Client: The target is a DUF6869 domain-containing protein from Bradyrhizobium: MRTSRAWVVQYSKADRDQDDNLFALMECERDLREDDPDGLIDLILEILKIETNPVLLSMLATGPLEEVISLATIDRIEREARANRRFHELLGDVWYYRAPKELKLRMDALVGGPRRR

The starting antibody Fv, with heavy (HC) and light (LC) chains each numbered sequentially, is: VH: DVQLQESGPSLVKPSQTLSLTCSVTGDYVRINFWSWIRKFPGNRLEYMGYVSNSGETNYNPSLKSRISITRDTSKNQYYLDLNSVTTEDTATYYCANIPRGYWGQGTLVTVSA VL: DIVLTQSPATLSVTPGNSVSLSCRASQSVSKILHWYQQKSHESPRLLIKYVAYRASGIPSRFSGSGSGTDFTLSINSVETEDFGMYFCQQLKSLPFTFGGGTKLEIK

A model of the two together, with the target as the first chain:
């Protein structure tokens, strides 16, 4: 089993193609989500620094980001959103309507009020 | 169980504006980007454009300034307007959310005098 | 615009045999390429995203490979339900163009 820190270090090397980093994430995201959710958030943030393709950004949000948001991670999600405007904007693409009540309330507060019908 | 449903006229005269509505249930038009795609006779698919979560739009240059994609988040709908249509605009029109892989059933629009 | 050229235009196969469908891009699209199946009178169905990742519910006999400009969709042991049209779509740059399609038909 590969540790998330080793994976994050390997993934963030500057000589990789920008798109290669996202596809490496897609191969490993389930294992990271289960084993090291903070490492998965780290990797999302690294990809976000350089990615400009709207489809890939939406994929990052609707896949890895949406899957890693939980009661266990929400404190960090809130901190990163306050510190990083692009991460805050990315959270606007996350679907959380069926999340537990506490998580839904915290996400609502974070991404700008109640969902309209 | 997300559903996208196109609605609008099935027949439009040349030079008029083709106007379609996509009604979304089970998801929110405010989230992600939402697309229009059309399929011509002969099985050629054309990506037309999208409206984003912030309301920004991006259009296929081949449609120039004829296309407008708008949304109404309170009705959970988004719209296609295609101006100055010709018979070459006859196609089946789909609304779609590409990131999530959702497609409407499609609606055939015929442009004929 | 990035042009996607699919070949062959029509592919006849006996059920049980394996086939490969080609999609070639006029410029690199990295691995940002999807495959769709469309049967008569239906909407496109997402089969493969990002070259190699099967969408939910897609049988394992479907697989994809490639990078850059050359991509392949493979179907091992074709079943009768697999006959129909297949399209590739690039999502690297706008407009997100589609290939012209390959018709898979019974031999």

Consultant: All the structures and binding effects I describe are computed predictions, not measurements.

Client: What happens with glutamine in place of LC Lys31 and histidine in place of LC Tyr53?

Consultant: The candidate is predicted to bind more weakly than the starting design, which remains our reference. Both original residues contact target Phe23, and the tyrosine also lies against target Met26 and Glu27. Smaller replacements may cover this patch less well, but no reliable pose emerges to confirm that.

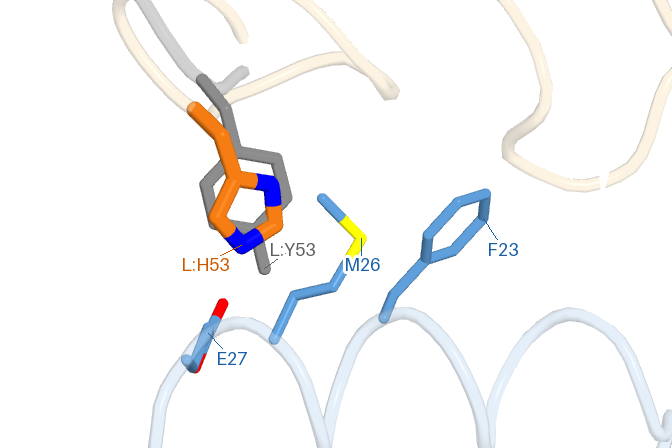
Histidine in place of LC Tyr53 near target Phe23, Met26 and Glu27, with the old side chain gray, the new orange and the target blue. The close-ups each come from a single predicted structure, whose polar contacts are dashed; the text follows the consensus of the predictions, so the two can differ.

Client: And tyrosine in place of HC Arg100, with methionine in place of LC Ile32?

Consultant: Predicted binding is about the same, so the reference stays. Tyrosine keeps the contact with target Thr62 but trades a salt bridge to target Glu66 for a hydrogen bond to Trp95. Methionine retains target Phe23 and Leu56, exchanging Asp19 for Val55. Gains and losses may cancel.

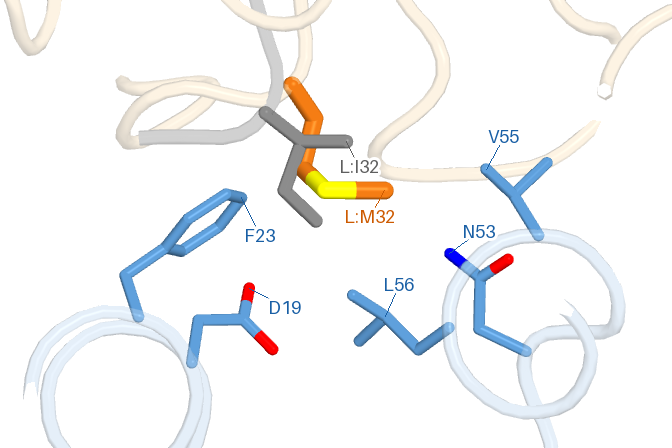
Methionine in place of LC Ile32, with target Asp19, Phe23, Val55 and Leu56.

Client: What about lysine in place of HC Tyr50?

Consultant: It is predicted to bind more weakly. The tyrosine only grazes target Pro54 and the candidate's pose is uncertain, so contacts explain little. Perhaps the ring supports the antibody's own structure.

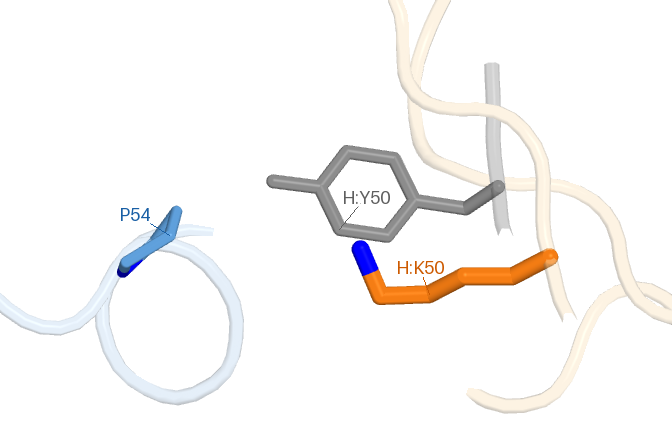
Lysine in place of HC Tyr50, beside target Pro54.

Client: And arginine in place of HC Tyr50, plus histidine in place of HC Arg30?

Consultant: This pair is predicted to bind far more weakly, with no dependable pose. The original residues merely brush target Pro54 and Arg115, respectively, leaving the large loss unexplained.

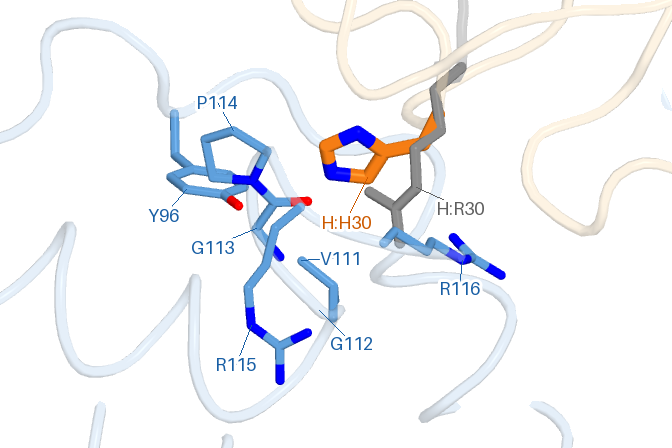
Histidine in place of HC Arg30, with target Tyr96 and Val111 through Arg116.

Client: What about aspartate in place of both HC Tyr28 and HC Tyr50, and leucine in place of LC Ile32?

Consultant: The candidate is predicted to bind far more weakly and cannot be placed reliably. It removes the HC Tyr28 ring that rests on target Tyr97. Every charged replacement of HC Tyr50 accompanies a loss, suggesting charge is unwelcome there, though only lysine is tested alone.

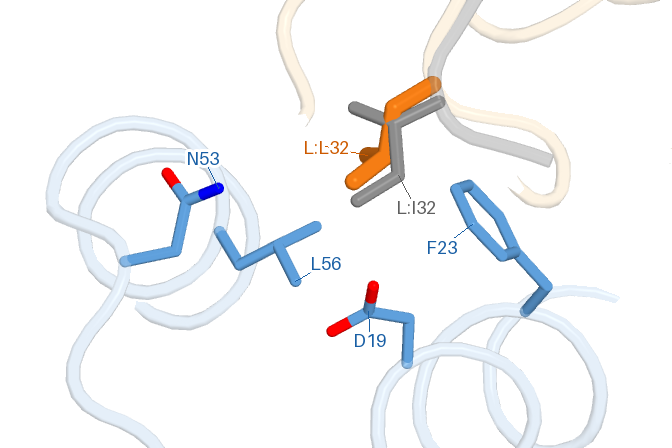
Leucine in place of LC Ile32, with target Asp19, Phe23, Asn53 and Leu56.

Client: And glycine in place of HC Tyr28, with serine in place of HC Pro99?

Consultant: Predicted binding hardly changes, and neither is kept. Glycine gives up packing against target Tyr97, while serine hydrogen-bonds to target Ser58, where proline packed. The pose shifts, losing contacts with target Asp93 but gaining others with Trp95 and Tyr96, which may compensate.

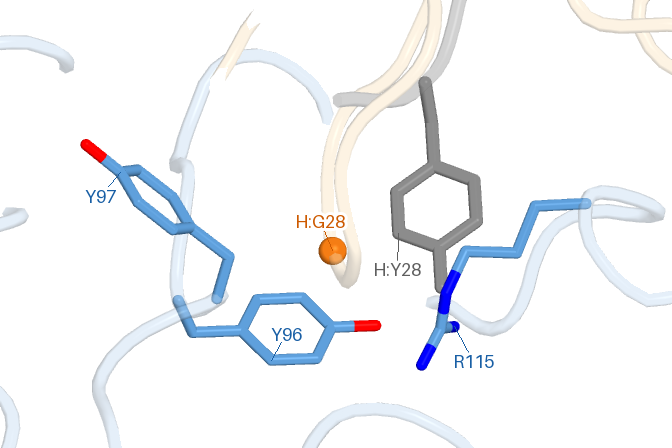
Glycine in place of HC Tyr28 near target Tyr96, Tyr97 and Arg115, with the old binder overlaid on the new pose.

Client: What of lysine in place of HC Asn32 and tyrosine in place of HC Arg100?

Consultant: That candidate is predicted to bind far more weakly, and its pose is unresolved. In the reference, the asparagine hydrogen-bonds with target Asp93 and the arginine pairs with target Glu66. The same tyrosine is tolerated in an earlier pairing, so I suspect the longer, charged lysine, without proof.

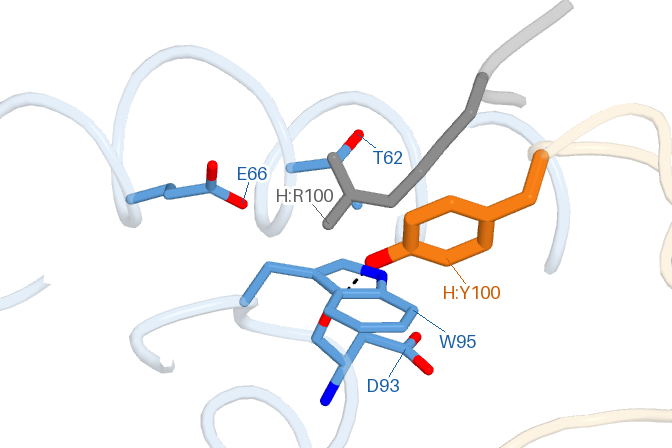
Tyrosine in place of HC Arg100, with target Thr62, Glu66, Asp93 and Trp95.

Client: And glycine in place of HC Arg100, with leucine in place of LC Ser30?

Consultant: It too is predicted to bind far more weakly, with no trustworthy pose. Glycine cannot replace the salt bridge to target Glu66, and leucine puts a greasy group where serine meets the charged target Asp19. Either could contribute.

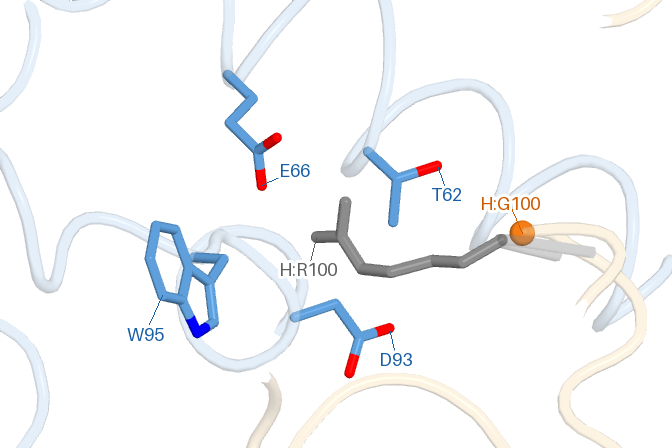
Glycine in place of HC Arg100, overlaid on the reference pose near target Thr62, Glu66, Asp93 and Trp95.

Client: What does isoleucine in place of HC Asn53 do?

Consultant: This candidate is predicted to bind more tightly and becomes the reference. A hydrogen bond to target Asp93 disappears, and isoleucine makes no lasting contact itself. However, HC Val2 and HC Tyr28 now pack against target Trp95, and HC Arg30 against target Gly92, so the benefit may be indirect.

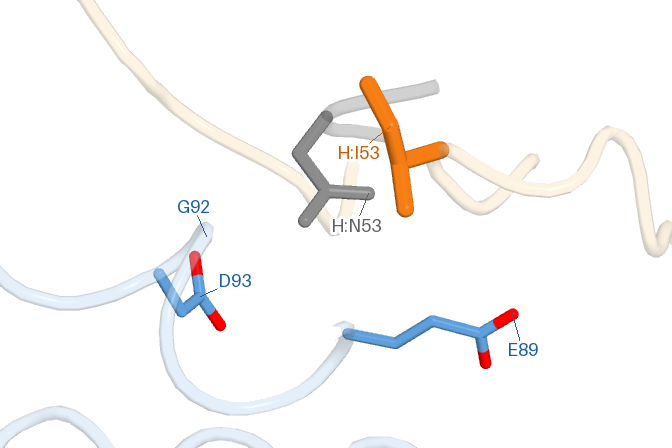
Isoleucine in place of HC Asn53, with target Glu89, Gly92 and Asp93.

Client: And tyrosine in place of HC Gly26, with glycine in place of HC Ile31?

Consultant: The pair is predicted to bind more tightly, and both carry forward. Where glycine only skimmed target Arg117, tyrosine lies against target Trp95 and Tyr97, a plausible aromatic match. HC position 31 touches the target lightly before and after, but its share cannot be separated.

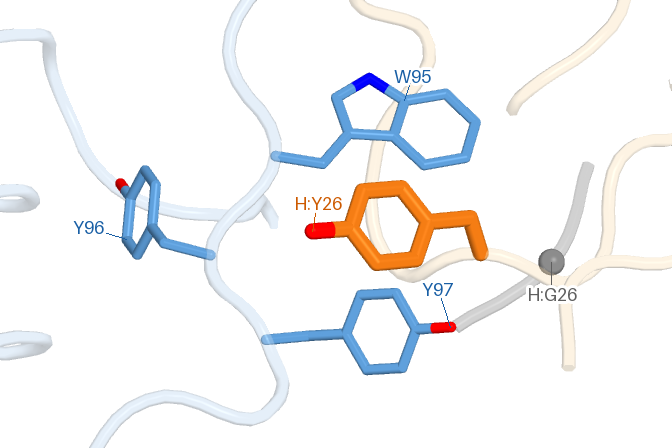
Tyrosine in place of HC Gly26, with target Trp95, Tyr96 and Tyr97.

Client: What about proline in place of HC Asp27 and arginine in place of LC Lys31?

Consultant: Predicted to bind more tightly, this becomes the reference. Arginine keeps target Phe23, leaves Asp20 and forms a salt bridge with Glu27, perhaps through its longer reach. Proline, like aspartate, only grazes target Pro114, though it might stiffen the antibody loop. Either mutation could be responsible.

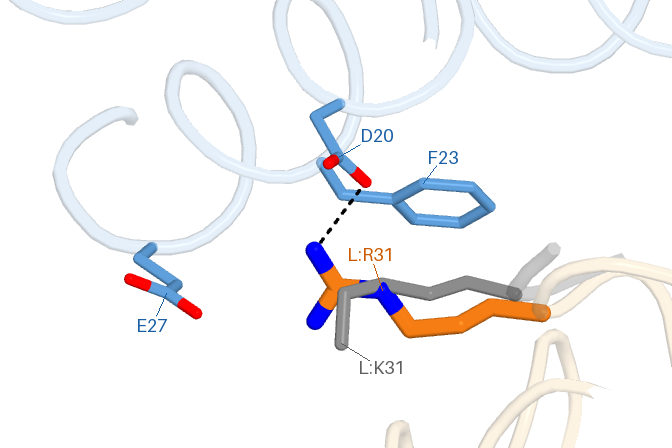
Arginine in place of LC Lys31, with target Asp20, Phe23 and Glu27.

Client: And serine in place of HC Tyr28, with tryptophan in place of LC Tyr50?

Consultant: This is predicted to bind more weakly. Serine loses the tyrosine's packing, now against target Pro114. Tryptophan keeps target Phe23 and Met59 and adds Val55, so either that addition is insufficient or the bulkier ring has its own cost.

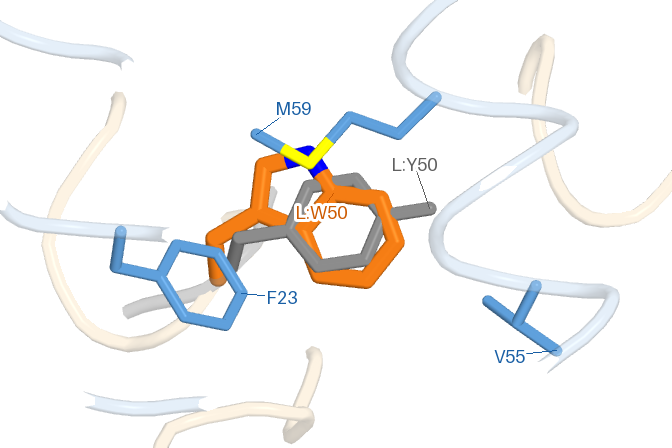
Tryptophan in place of LC Tyr50, with target Phe23, Val55 and Met59.

Client: What of aspartate in place of HC Asn97 and isoleucine in place of LC Arg31?

Consultant: The candidate is predicted to bind far more weakly. Isoleucine still meets target Phe23 but cannot pair with Glu27. Aspartate gains contact with target Trp95, possibly at the price of burying a charge. HC Asn32 also loses its backbone hydrogen bond to target Asp93.

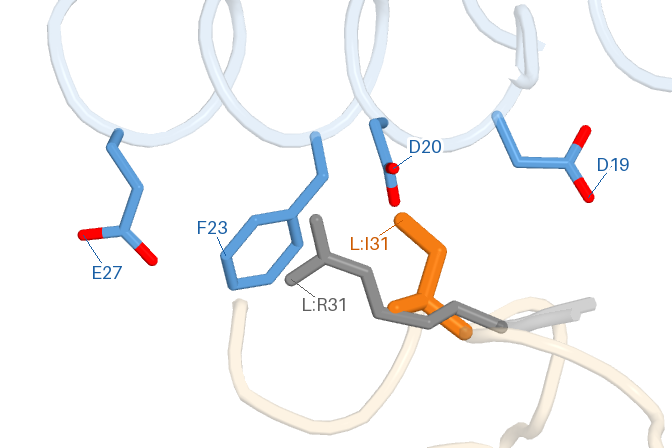
Isoleucine in place of LC Arg31, with target Asp19, Asp20, Phe23 and Glu27.

Client: How about valine in place of HC Tyr28, tyrosine in place of HC Phe33 and arginine in place of HC Ile53?

Consultant: The trio is predicted to bind more weakly. Valine loses target Pro114, while tyrosine trades packing against target Ser58 for a hydrogen bond to Val55's backbone. Arginine forms a salt bridge with target Asp93, where isoleucine only brushed Gly92. New polar bonds may not repay the cost of shedding water.

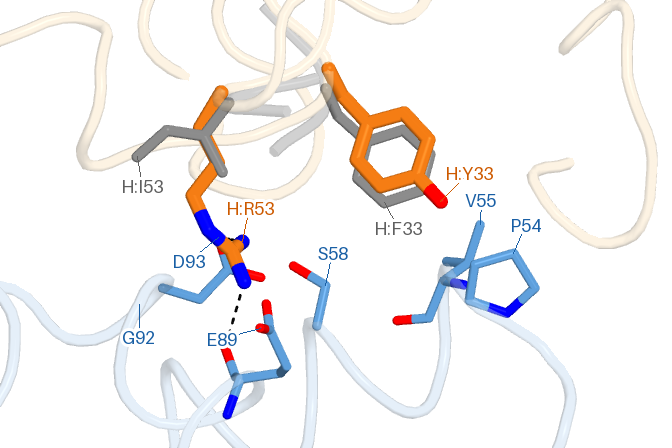
Tyrosine in place of HC Phe33 and arginine in place of HC Ile53, with target Val55, Ser58, Glu89 and Asp93.

Client: And alanine in place of HC Arg100, with tryptophan in place of LC Tyr50?

Consultant: It is predicted to bind far more weakly, without a settled pose. Alanine is too short to reproduce arginine's contacts across target Thr62, Glu66, Asp93 and Trp95. The earlier candidate with this tryptophan loses less, which points toward alanine without isolating it.

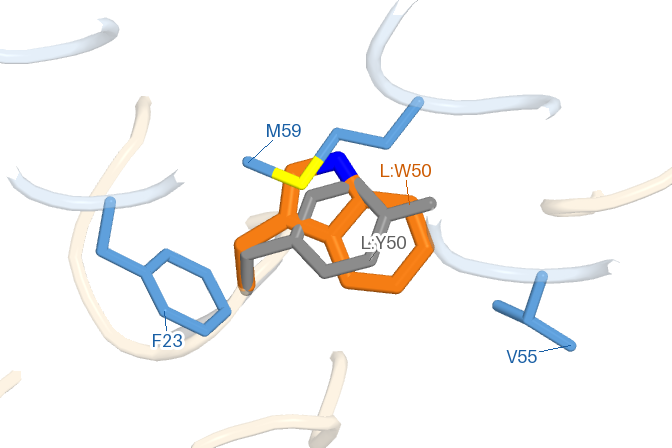
Tryptophan in place of LC Tyr50, overlaid on the reference pose near target Phe23, Val55 and Met59.

Client: What about arginine in place of HC Ser54?

Consultant: Predicted binding is essentially unchanged, so serine stays. It has no stable target contact, and arginine only just reaches target Glu89, forming no salt bridge.

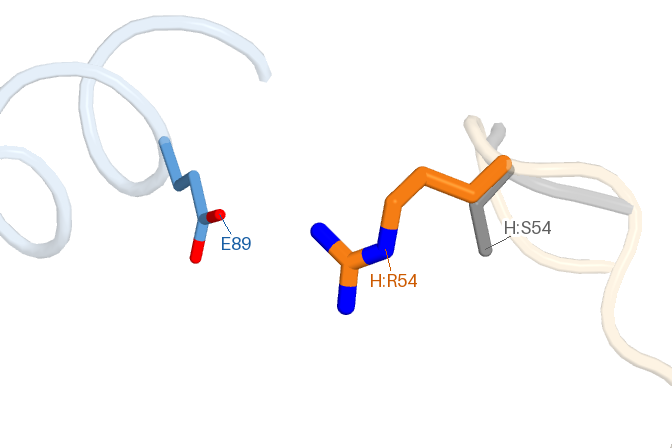
Arginine in place of HC Ser54, beside target Glu89.

Client: And aspartate in place of HC Asn32, with proline in place of HC Trp34?

Consultant: This pair is predicted to bind far more weakly. Asparagine's backbone hydrogen bond to target Asp93 and tryptophan's packing against target Trp95 both vanish. The two aspartates may repel, and proline may distort the antibody backbone.

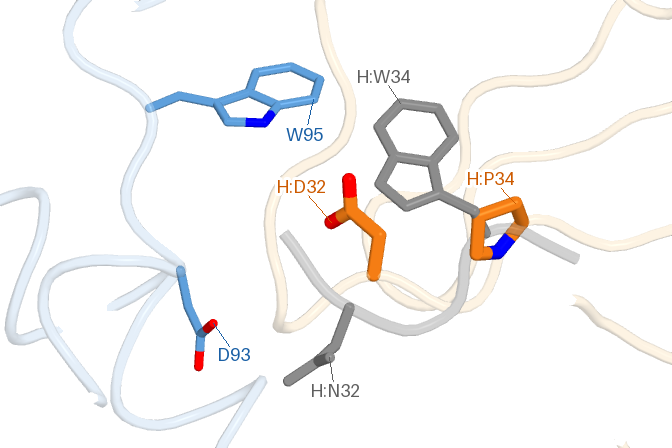
Aspartate in place of HC Asn32 and proline in place of HC Trp34, with target Asp93 and Trp95.

Client: What about glycine in place of HC Tyr26, leucine in place of HC Ser52 and valine in place of HC Pro99?

Consultant: The candidate is predicted to bind more tightly and becomes the reference. Valine sits against target Ser58 and Thr62, whereas proline only skimmed Ser58. Leucine adds a faint touch on target Pro54. The tyrosine no longer holds a steady contact in the preceding reference, so reverting it may cost little. Better packing is plausible, but no mutation is isolated.

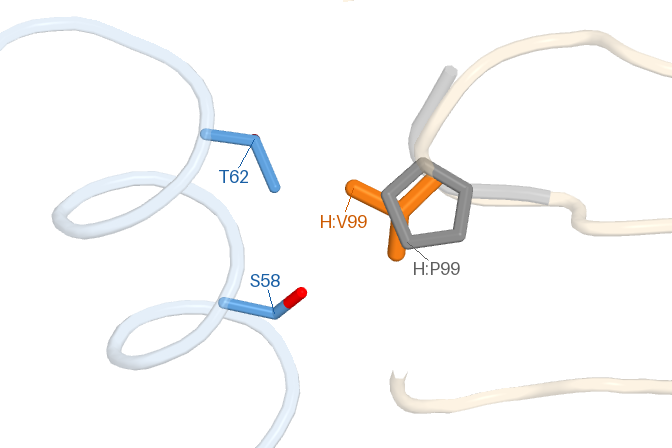
Valine in place of HC Pro99, with target Ser58 and Thr62.

Client: Which design is best overall?

Consultant: That one, predicted to bind far more tightly than the start: VH: DVQLQESGPSLVKPSQTLSLTCSVTGPYVRGNFWSWIRKFPGNRLEYMGYVLISGETNYNPSLKSRISITRDTSKNQYYLDLNSVTTEDTATYYCANIVRGYWGQGTLVTVSA VL: DIVLTQSPATLSVTPGNSVSLSCRASQSVSRILHWYQQKSHESPRLLIKYVAYRASGIPSRFSGSGSGTDFTLSINSVETEDFGMYFCQQLKSLPFTFGGGTKLEIK

It carries HC Pro27, Gly31, Leu52, Ile53 and Val99, plus LC Arg31, and its interface is modelled with confidence.

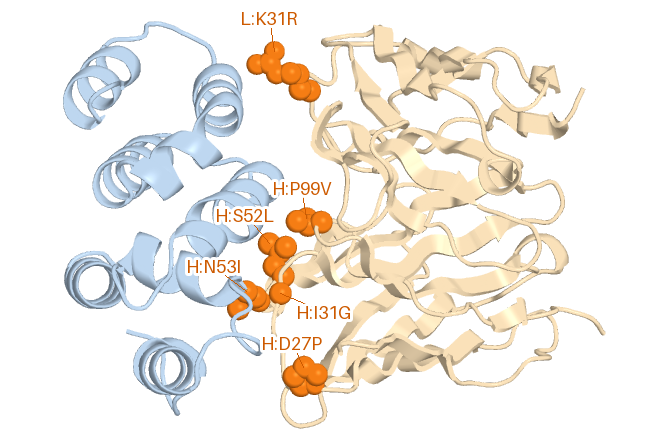
The final complex, with the target pale blue, the binder pale orange and side chains differing from the start as orange spheres.

Client: So what does this target want from a binder?

Consultant: The predictions favor nonpolar and aromatic packing on its helices: HC Phe33, LC Leu91 and LC Phe96 on target Val55, LC Tyr50 on target Phe23 and Met59, and HC Val99 on target Ser58 and Thr62. The target's Trp95 and Tyr97 loop takes similar cover from HC Val2, Pro27, Val29 and Trp34. At HC position 53, isoleucine is favored over asparagine.

They also favor neutral, hydrogen-bonding HC Asn32 at target Asp93, and positive side chains facing acids: HC Arg100 at target Glu66 and LC Lys92 at target Asp19. LC Arg31 stays on target Phe23, though its salt bridge is absent from the final model.

They disfavor charge at HC positions 32 and 50, tiny residues at HC 100, proline at HC 34 and loss of the positive charge at LC 31. Most of those cautions rest on combined mutations, so they remain inferences.